# Reviewing minibinder edits against SsrA-binding protein

The target is SsrA-binding protein from Candidatus Kaiserbacteria, possibly just one domain of it. The site combines hydrophobic strand residues with charged and polar loops and the start of a helix.

Target sequence: MSPSATLVSHPRARYDFEILETLTAGVSLLGTEVASLKKNQGKLVGSYVKLIKGVPMLLGAHIPPFQVANAPKDYSPTRDRALLLNKKEIAKLERELHEKNLTLIPLRFFRGGPHIKLEIALAKGKKKFDKRETIKKRDISRDIARKI

Starting binder, 76 residues: DIDVKKMFEKMKEEGENPFQVEIDRYILVGYMDDEGDMRVYYIYKGKVLKVYEPESEEELVKVMEELVEEVRKLVQ

Backbone model:
């Protein structure tokens, strides 16, 4: 078995959030979105997961259509997308999100089998002091990436 | 054309879970989780209009077939 291959990742996740737990979710994707993700096209920055009427939904993720002509005419790259988890996982998320100041954020689209999946994280927003320390580390890494 | 029974059997035999049908702006998703619980999602423009919880494989297929027919009438 080949190891899992990341297609699109969320670079800001560990900068903005303390990751408490991760889960793997299926995701309802259009064929044109699958093609784009396989070409590493897409952005998770600014996206998040909410439970809407008991359904975990990925909001704000950007996936361009692979070929515009093959996409629905009113396709929105930031359309909402249903996530697929088992009932125990959904119930757990409902409890965790209601009990504390926690949020669900996507970490990456990846391929560990025949389908593209989404790794999501139950996360806690970082305090102002913790964010300051993280900003210093991130600025150094960004400067290095730009020079290359 | 759309053959829900064949799609469901392919899902079971080949592990292609979920299976979905896309008609115009509608997406109909059939899903069986790792504990054997089944769900059907009726989605329009990214919004989940309804979730069904079939209690049998036959009911899952029937719900999906009925939704396909309903959506075809709506998009005429």
């Amino acid at each position: 078995m080949s190891p899992s291959a990341t297609l699109v990742s969320h670079p800001r996740a560990r900068y903005d959030f303390e990751i408490l737990e991760t889960l793997t979710a299926g995701v309802s994707l259009l064929g044109t979105e699958v093609a784009s993700l396989k070409k590493n096209q897409g952005k998770l920055v600014g996206s998040y997961v909410k439970l809407i009427k008991g359904v975990p939904m990925l909001l704000g993720a950007h996936i361009p259509p692979f070929q515009v002509a093959n996409a629905p005419k009113d396709y929105s790259p930031t359309r909402d997308r249903a996530l697929l988890l088992n009932k125990k996982e959904i119930a757990k998320l409902e409890r965790e999100l209601h009990e504390k100041n926690l949020t669900l954020i996507p970490l990456r689209f990846f391929r560990g089998g025949p389908h593209i999946k989404l790794e999501i994280a139950l996360a806690k927003g970082k305090k102002k002091f913790d964010k300051r320390e993280t900003i210093k580390k991130r600025d150094i890494s960004r400067d290095i990436a730009r020079k290359i | 054309d759309i053959d829900v029974k064949k799609m469901f059997e392919k899902m079971k035999e080949e592990g292609e879970n979920p299976f979905q049908v896309e008609i115009d702006r509608y997406i109909l998703v059939g899903y069986m989780d790792d504990e054997g619980d089944m769900r059907v999602y009726y989605i329009y423009k990214g919004k989940v209009l309804k979730v069904y919880e079939p209690e049998s494989e036959e009911e899952l297929v029937k719900v999906m077939e009925e939704l396909v027919e309903e959506v075809r009438k709506l998009v005429q």

All structures and binding changes here come from computer predictions, and none has been measured. Each design is compared with the reference, the best binder up to that point. Residues belong to the binder unless marked as the target's.

## Design 1: E22M/Y31E

E22, on strand 1, rests against target L30, and Y31, on strand 2, against target L84. E22M/Y31E makes predicted binding much weaker. The variant has no reliable pose, so its contacts cannot be read. Putting a charge beside a leucine in place of an aromatic ring is a plausible cause, though neither edit is isolated.

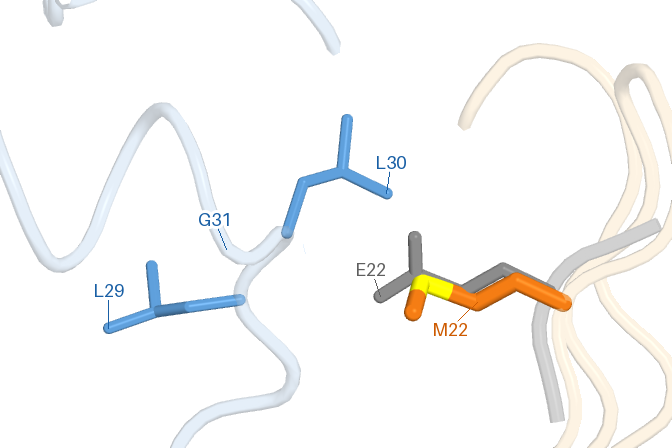
E22M near target L29, L30 and G31, with the variant laid onto the earlier pose (old side chain gray, new orange, target residues blue). Throughout, dashed lines are the polar contacts of just the one model drawn; the text goes by what most predictions agree on, which may be fewer bonds.

## Design 2: D1E/P18W

D1 makes no lasting contact, while P18, on strand 1, touches target L84. Of the reference and this variant, the better predicted binder is the variant, by far. W18 spreads across target G26, L84, H115 and K117 and makes a backbone hydrogen bond to target H115. Nearby, E14 and E16 reach target P114 and H115. Since E1 stays uninvolved, the likely source is tryptophan's broad ring and its backbone NH, which proline lacks. Both edits enter the reference.

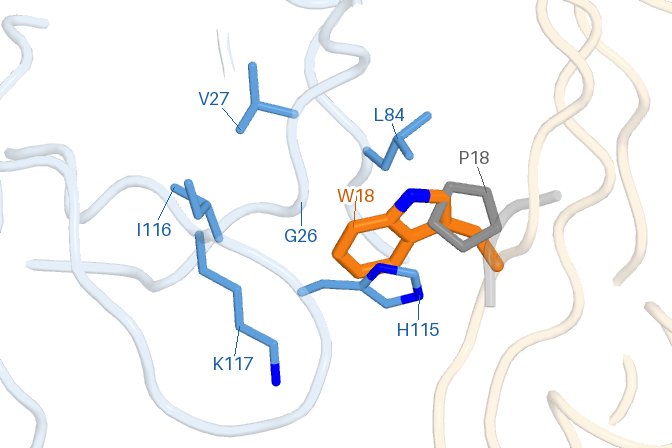
P18W among target G26, V27, L84 and H115 to K117.

## Design 3: Y41R/V51I

Y41, on strand 3, lies against target V55 and L84, and V51, on strand 4, grazes target V55. As modelled, the pair is a loss for binding. I51 remains marginal. R41 keeps target L84 and hydrogen-bonds to the target L83 backbone, but both it and V48 lose target V55. Arginine probably covers this hydrophobic patch less well than a ring.

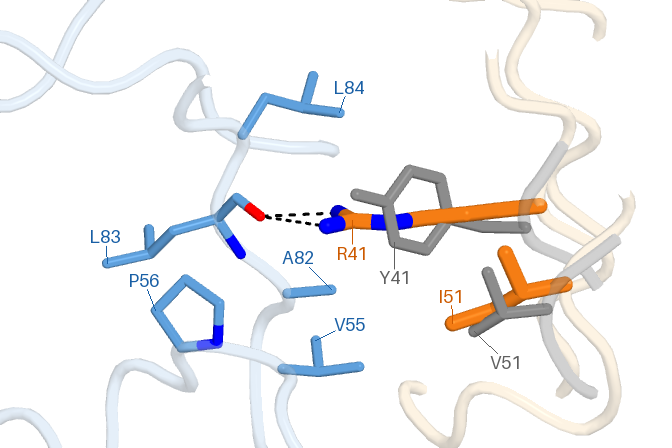
Y41R/V51I beside target V55, L83 and L84.

## Design 4: E35D/K45R

These loop residues form salt bridges, E35 with target K88 and K45 with target D74. If you make both edits, predicted binding stays about where it was, and the reference stands. Both bridges survive, suggesting that exact side-chain shape matters little here.

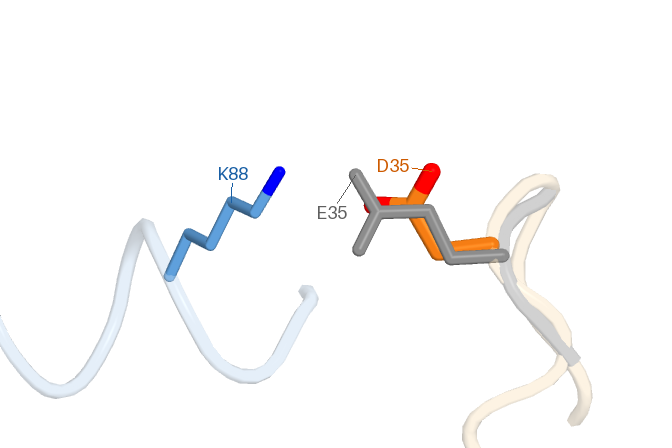
E35D beside target K88.

## Design 5: D24N/V48F

D24 sits in a loop with no stable contact, and V48, on strand 4, nestles against target V55 and M57. The edits make predicted binding much weaker. N24 still contributes no contact. F48 adds target A82, but neighboring K47 loses its salt bridge to target D80. The ring may disturb a close fit despite touching more.

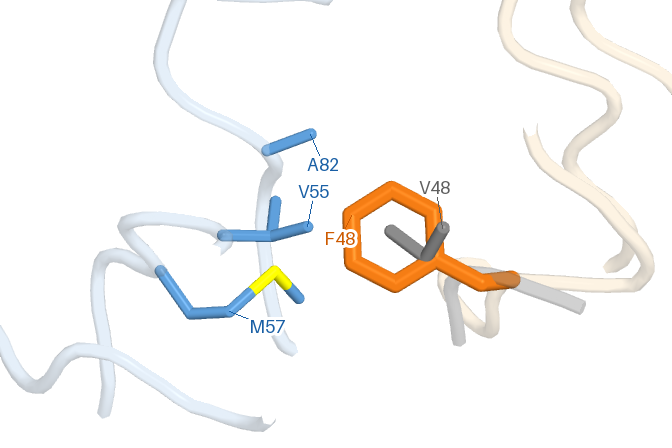
V48F against target V55, M57 and A82.

## Design 6: D33N/Y41R/V48I

D33, on strand 2, touches target N86, while Y41 and V48 share target V55. The reference is by far the better predicted binder. N33 hardly reaches target N86, R41 again gives up target V55, and I48 trades target M57 for A82. Y31 also loses its hydrogen bond to target N86. The drop exceeds that of design 3, so Y41R may be only part of the cause.

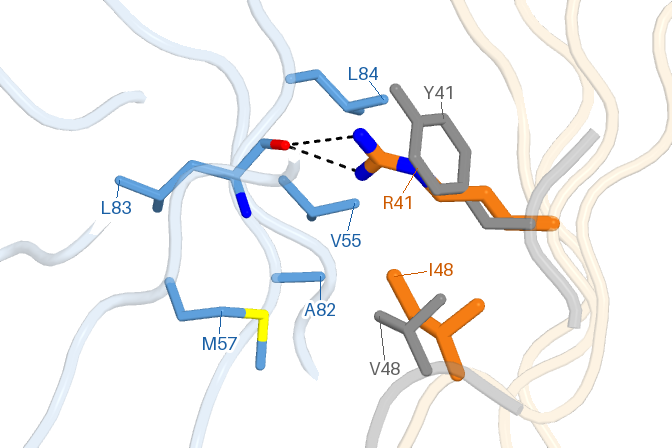
Y41R/V48I near target V55, M57 and A82 to L84.

## Design 7: E35D/K47V/V48D

E35 pairs with target K88, K47 pairs with target D80, and V48 meets target V55 and M57. In the prediction, this set is a loss for binding. D35 keeps its bridge, but V47 cannot form one and D48 has no lasting contact. Because E35D was tolerated earlier, the strand 4 edits are the likelier cause.

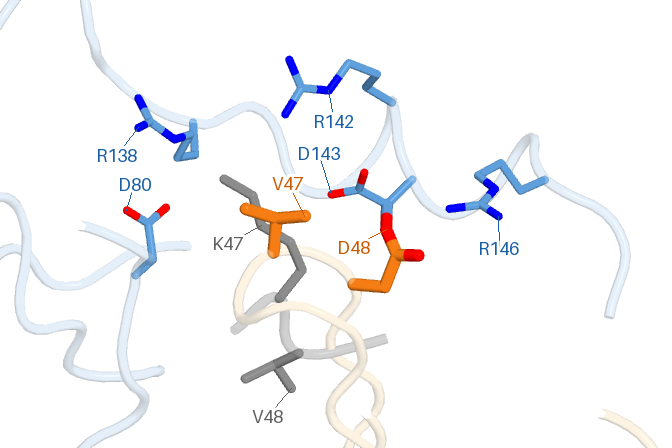
K47V/V48D with target D80, R138, R142, D143 and R146, the old binder laid onto the new pose.

## Design 8: D33H/R39L/I43L

D33 touches target N86. On strand 3, R39 hydrogen-bonds to the target L85 backbone and I43 brushes target S28 and A82. With these edits, predicted binding goes down. H33 gains a hydrogen bond to target N86 and L43 settles against target A82, but L39 makes only glancing contact. Losing arginine's reach and hydrogen-bond donors may outweigh those gains.

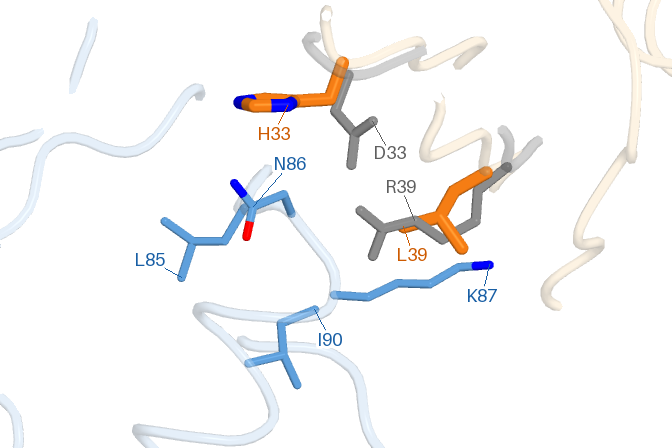
D33H/R39L beside target L85, N86, K87 and I90.

## Design 9: R25M/Y31F

Loop residue R25 touches target P72 and pairs with target D74. Y31 lies along target L84 to N86, hydrogen-bonding to the backbone there. The edits leave predicted binding essentially no different, and neither is kept. M25 exchanges the salt bridge for packing against target L30, P72 and Y75. F31 loses the hydrogen bonds but holds target L84 and L85, suggesting that the ring matters more than the hydroxyl.

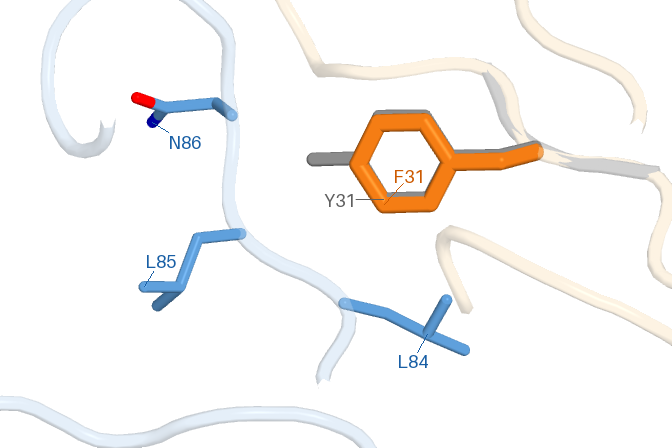
Y31F along target L84, L85 and N86.

## Design 10: E22Q/M32I/G46D

E22 touches target L30 and hydrogen-bonds to the target G31 backbone. M32, on strand 2, has no stable contact, and loop residue G46 skims target M57 and R79 to R81. The better predicted binder is the variant. D46 lies against target R79 and D80 and forms a salt bridge with the arginine. That charge pair is the most plausible reason, as Q22 loses contact and I32 makes none, though it is not tested alone. All three edits enter the reference.

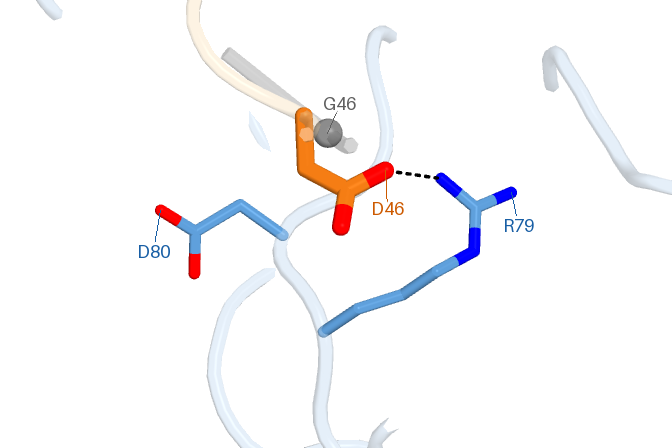
G46D beside target R79 and D80.

## Design 11: Q20S/E35D/Y41F

Q20, on strand 1, hydrogen-bonds to target S28 and the target L29 backbone. E35 pairs with target K88, and Y41 covers target V55 and L84. As computed, the set is a non-event for binding, and the reference stands. S20 loses its bonds and D35 touches target K88 without a bridge, although new E16 bonds to target H115 and K117 may compensate. F41 preserves the packing, again pointing to the ring.

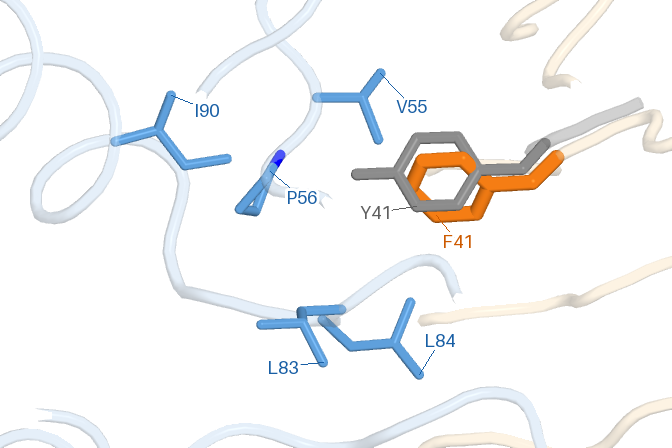
Y41F near target V55, L84 and I90.

## Design 12: I27V/E35D/V51F

I27, on strand 2, grazes target S28, L30 and R79. V51 grazes target V55, and E35 pairs with target K88. Make these edits and predicted binding roughly stays put, so they are dropped. V27 remains peripheral, D35 touches target K88 without a bridge, and F51 now packs against target V55. Extra contact at this edge brings no evident net benefit.

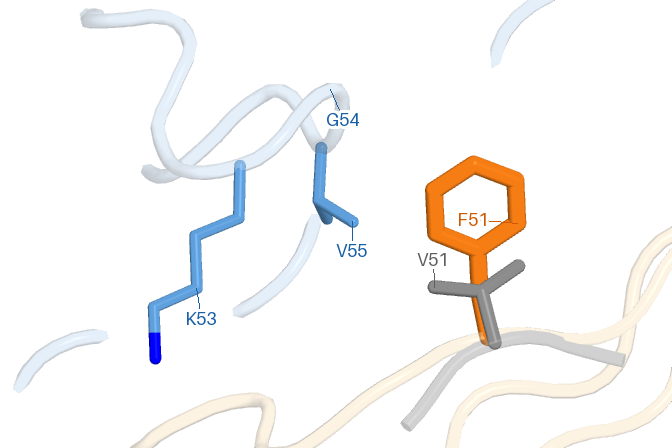
V51F beside target K53, G54 and V55.

## Design 13: V29W/D33Y/D34Q

V29, on strand 2, touches target L84. D33 contacts target N86 and the target K87 backbone, and loop residue D34 hydrogen-bonds to target N86. The edits make predicted binding much weaker. W29 extends over target G26 to S28 and A82 to L84, while W18 loses target V27. Y33 keeps only its packing, and Q34 detaches. Crowding by the new tryptophan is one possible cause, and the lost hydrogen bonds are another.

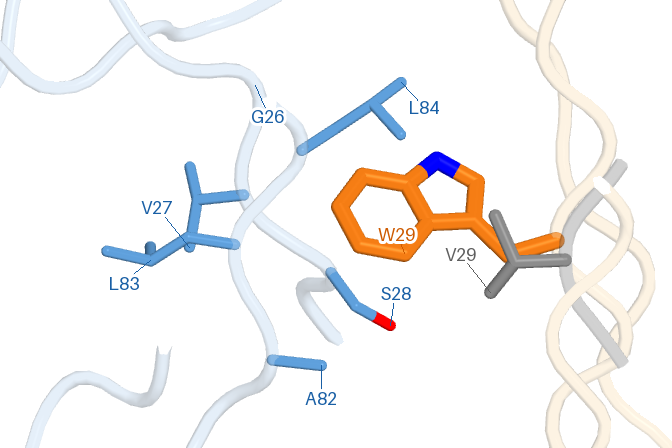
V29W among target G26 to S28 and A82 to L84.

## Design 14: D33E/D34E/E53K

D33 and D34 hydrogen-bond around target N86 and K87, which loop residue E53 only just reaches. Neither the reference nor the variant is clearly the better predicted binder, so the reference stays. E33 retains only packing on target N86, and E34 and K53 have no lasting contacts. These hydrogen bonds thus look dispensable, shifting suspicion in design 13 toward the bulky rings.

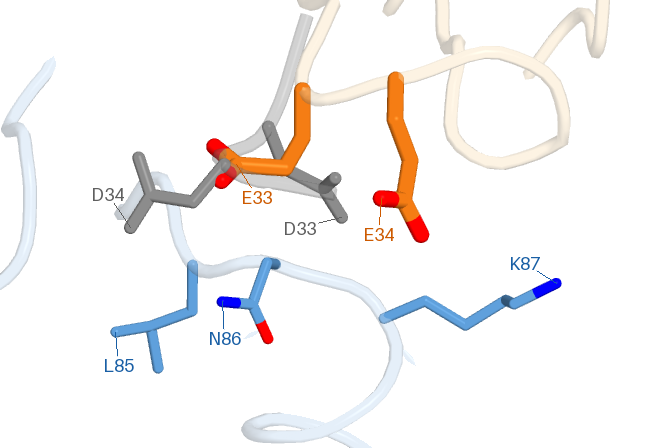
D33E/D34E near target L85, N86 and K87.

## Design 15: E35Y/D46N/K47W

E35, D46 and K47 form salt bridges with target K88, R79 and D80, respectively. By prediction, replacing them is a large loss for binding. Y35 touches target N86 and K88, N46 merely rests against target R79, and W47 has no stable partner. All three bridges vanish, along with D34's hold on target N86. Lost charge pairing probably explains much of the drop, though no single edit can be blamed.

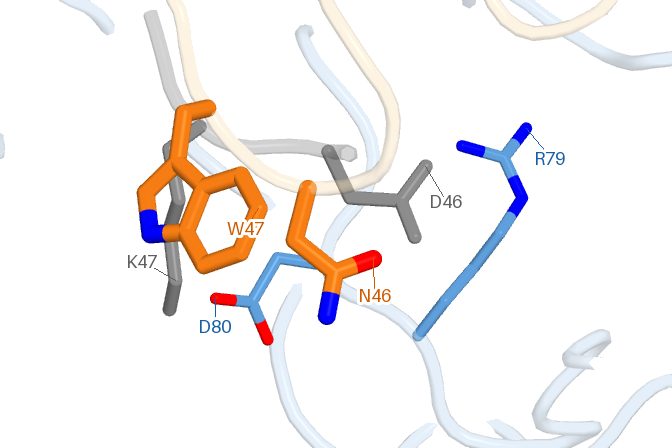
D46N/K47W near target R79 and D80.

## Design 16: I27S/M38L/K73E

I27 lightly contacts target S28, L30 and R79. M38, on strand 3, and K73, on helix 2, have no steady partners. With these edits, expected binding holds about level, and the reference is unchanged. S27 grazes target S28, and the other two remain uninvolved, as fits positions outside the main interface.

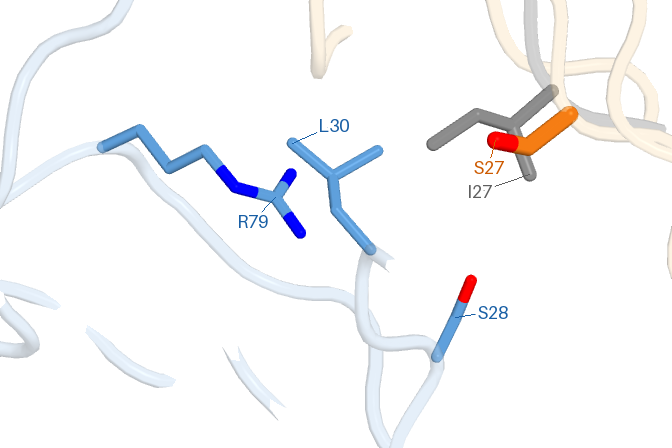
I27S near target S28, L30 and R79.

## The resulting binder

The best overall is design 10, which carries D1E/P18W/E22Q/M32I/G46D. It is predicted to bind far better than the start, with a confidently modelled interface.

Final sequence: EIDVKKMFEKMKEEGENWFQVQIDRYILVGYIDDEGDMRVYYIYKDKVLKVYEPESEEELVKVMEELVEEVRKLVQ

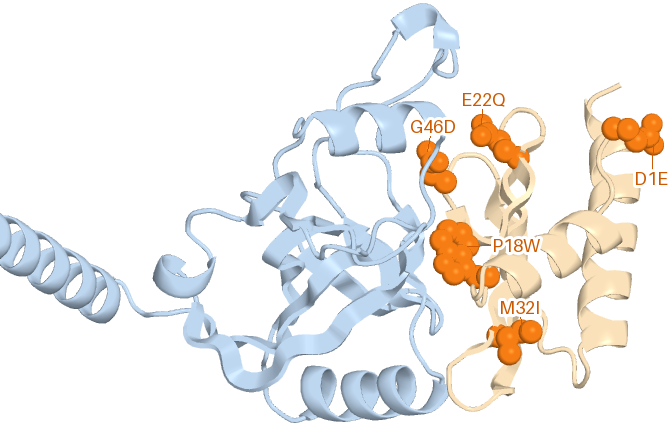
The final complex, with the target pale blue, the binder pale orange and side chains changed from the start as orange spheres.

## What this target wants

The predictions favor a binder sheet that covers target L84 and V55. That means tryptophan at 18, reaching toward target H115, aromatic rings at 31 and 41, and compact valines at 29 and 48. Phenylalanine appears to serve as well as tyrosine for either ring.

Around this core, they favor aspartate at 46 and lysine at 47, facing target R79 and D80. They also favor arginine at 39 for the target L85 backbone and an acid at 35 near target K88. The polar contacts of Q20, R25, D33 and D34 seem more negotiable, and positions 27 and 51 tolerate varied side chains.

Avoid charges at 31, 41 or 48, extra bulk at 29 or 48, and loss of the charges at 46 and 47. These preferences are inferred from combined edits, but they suggest that a side chain touching more of the target does not necessarily improve predicted binding.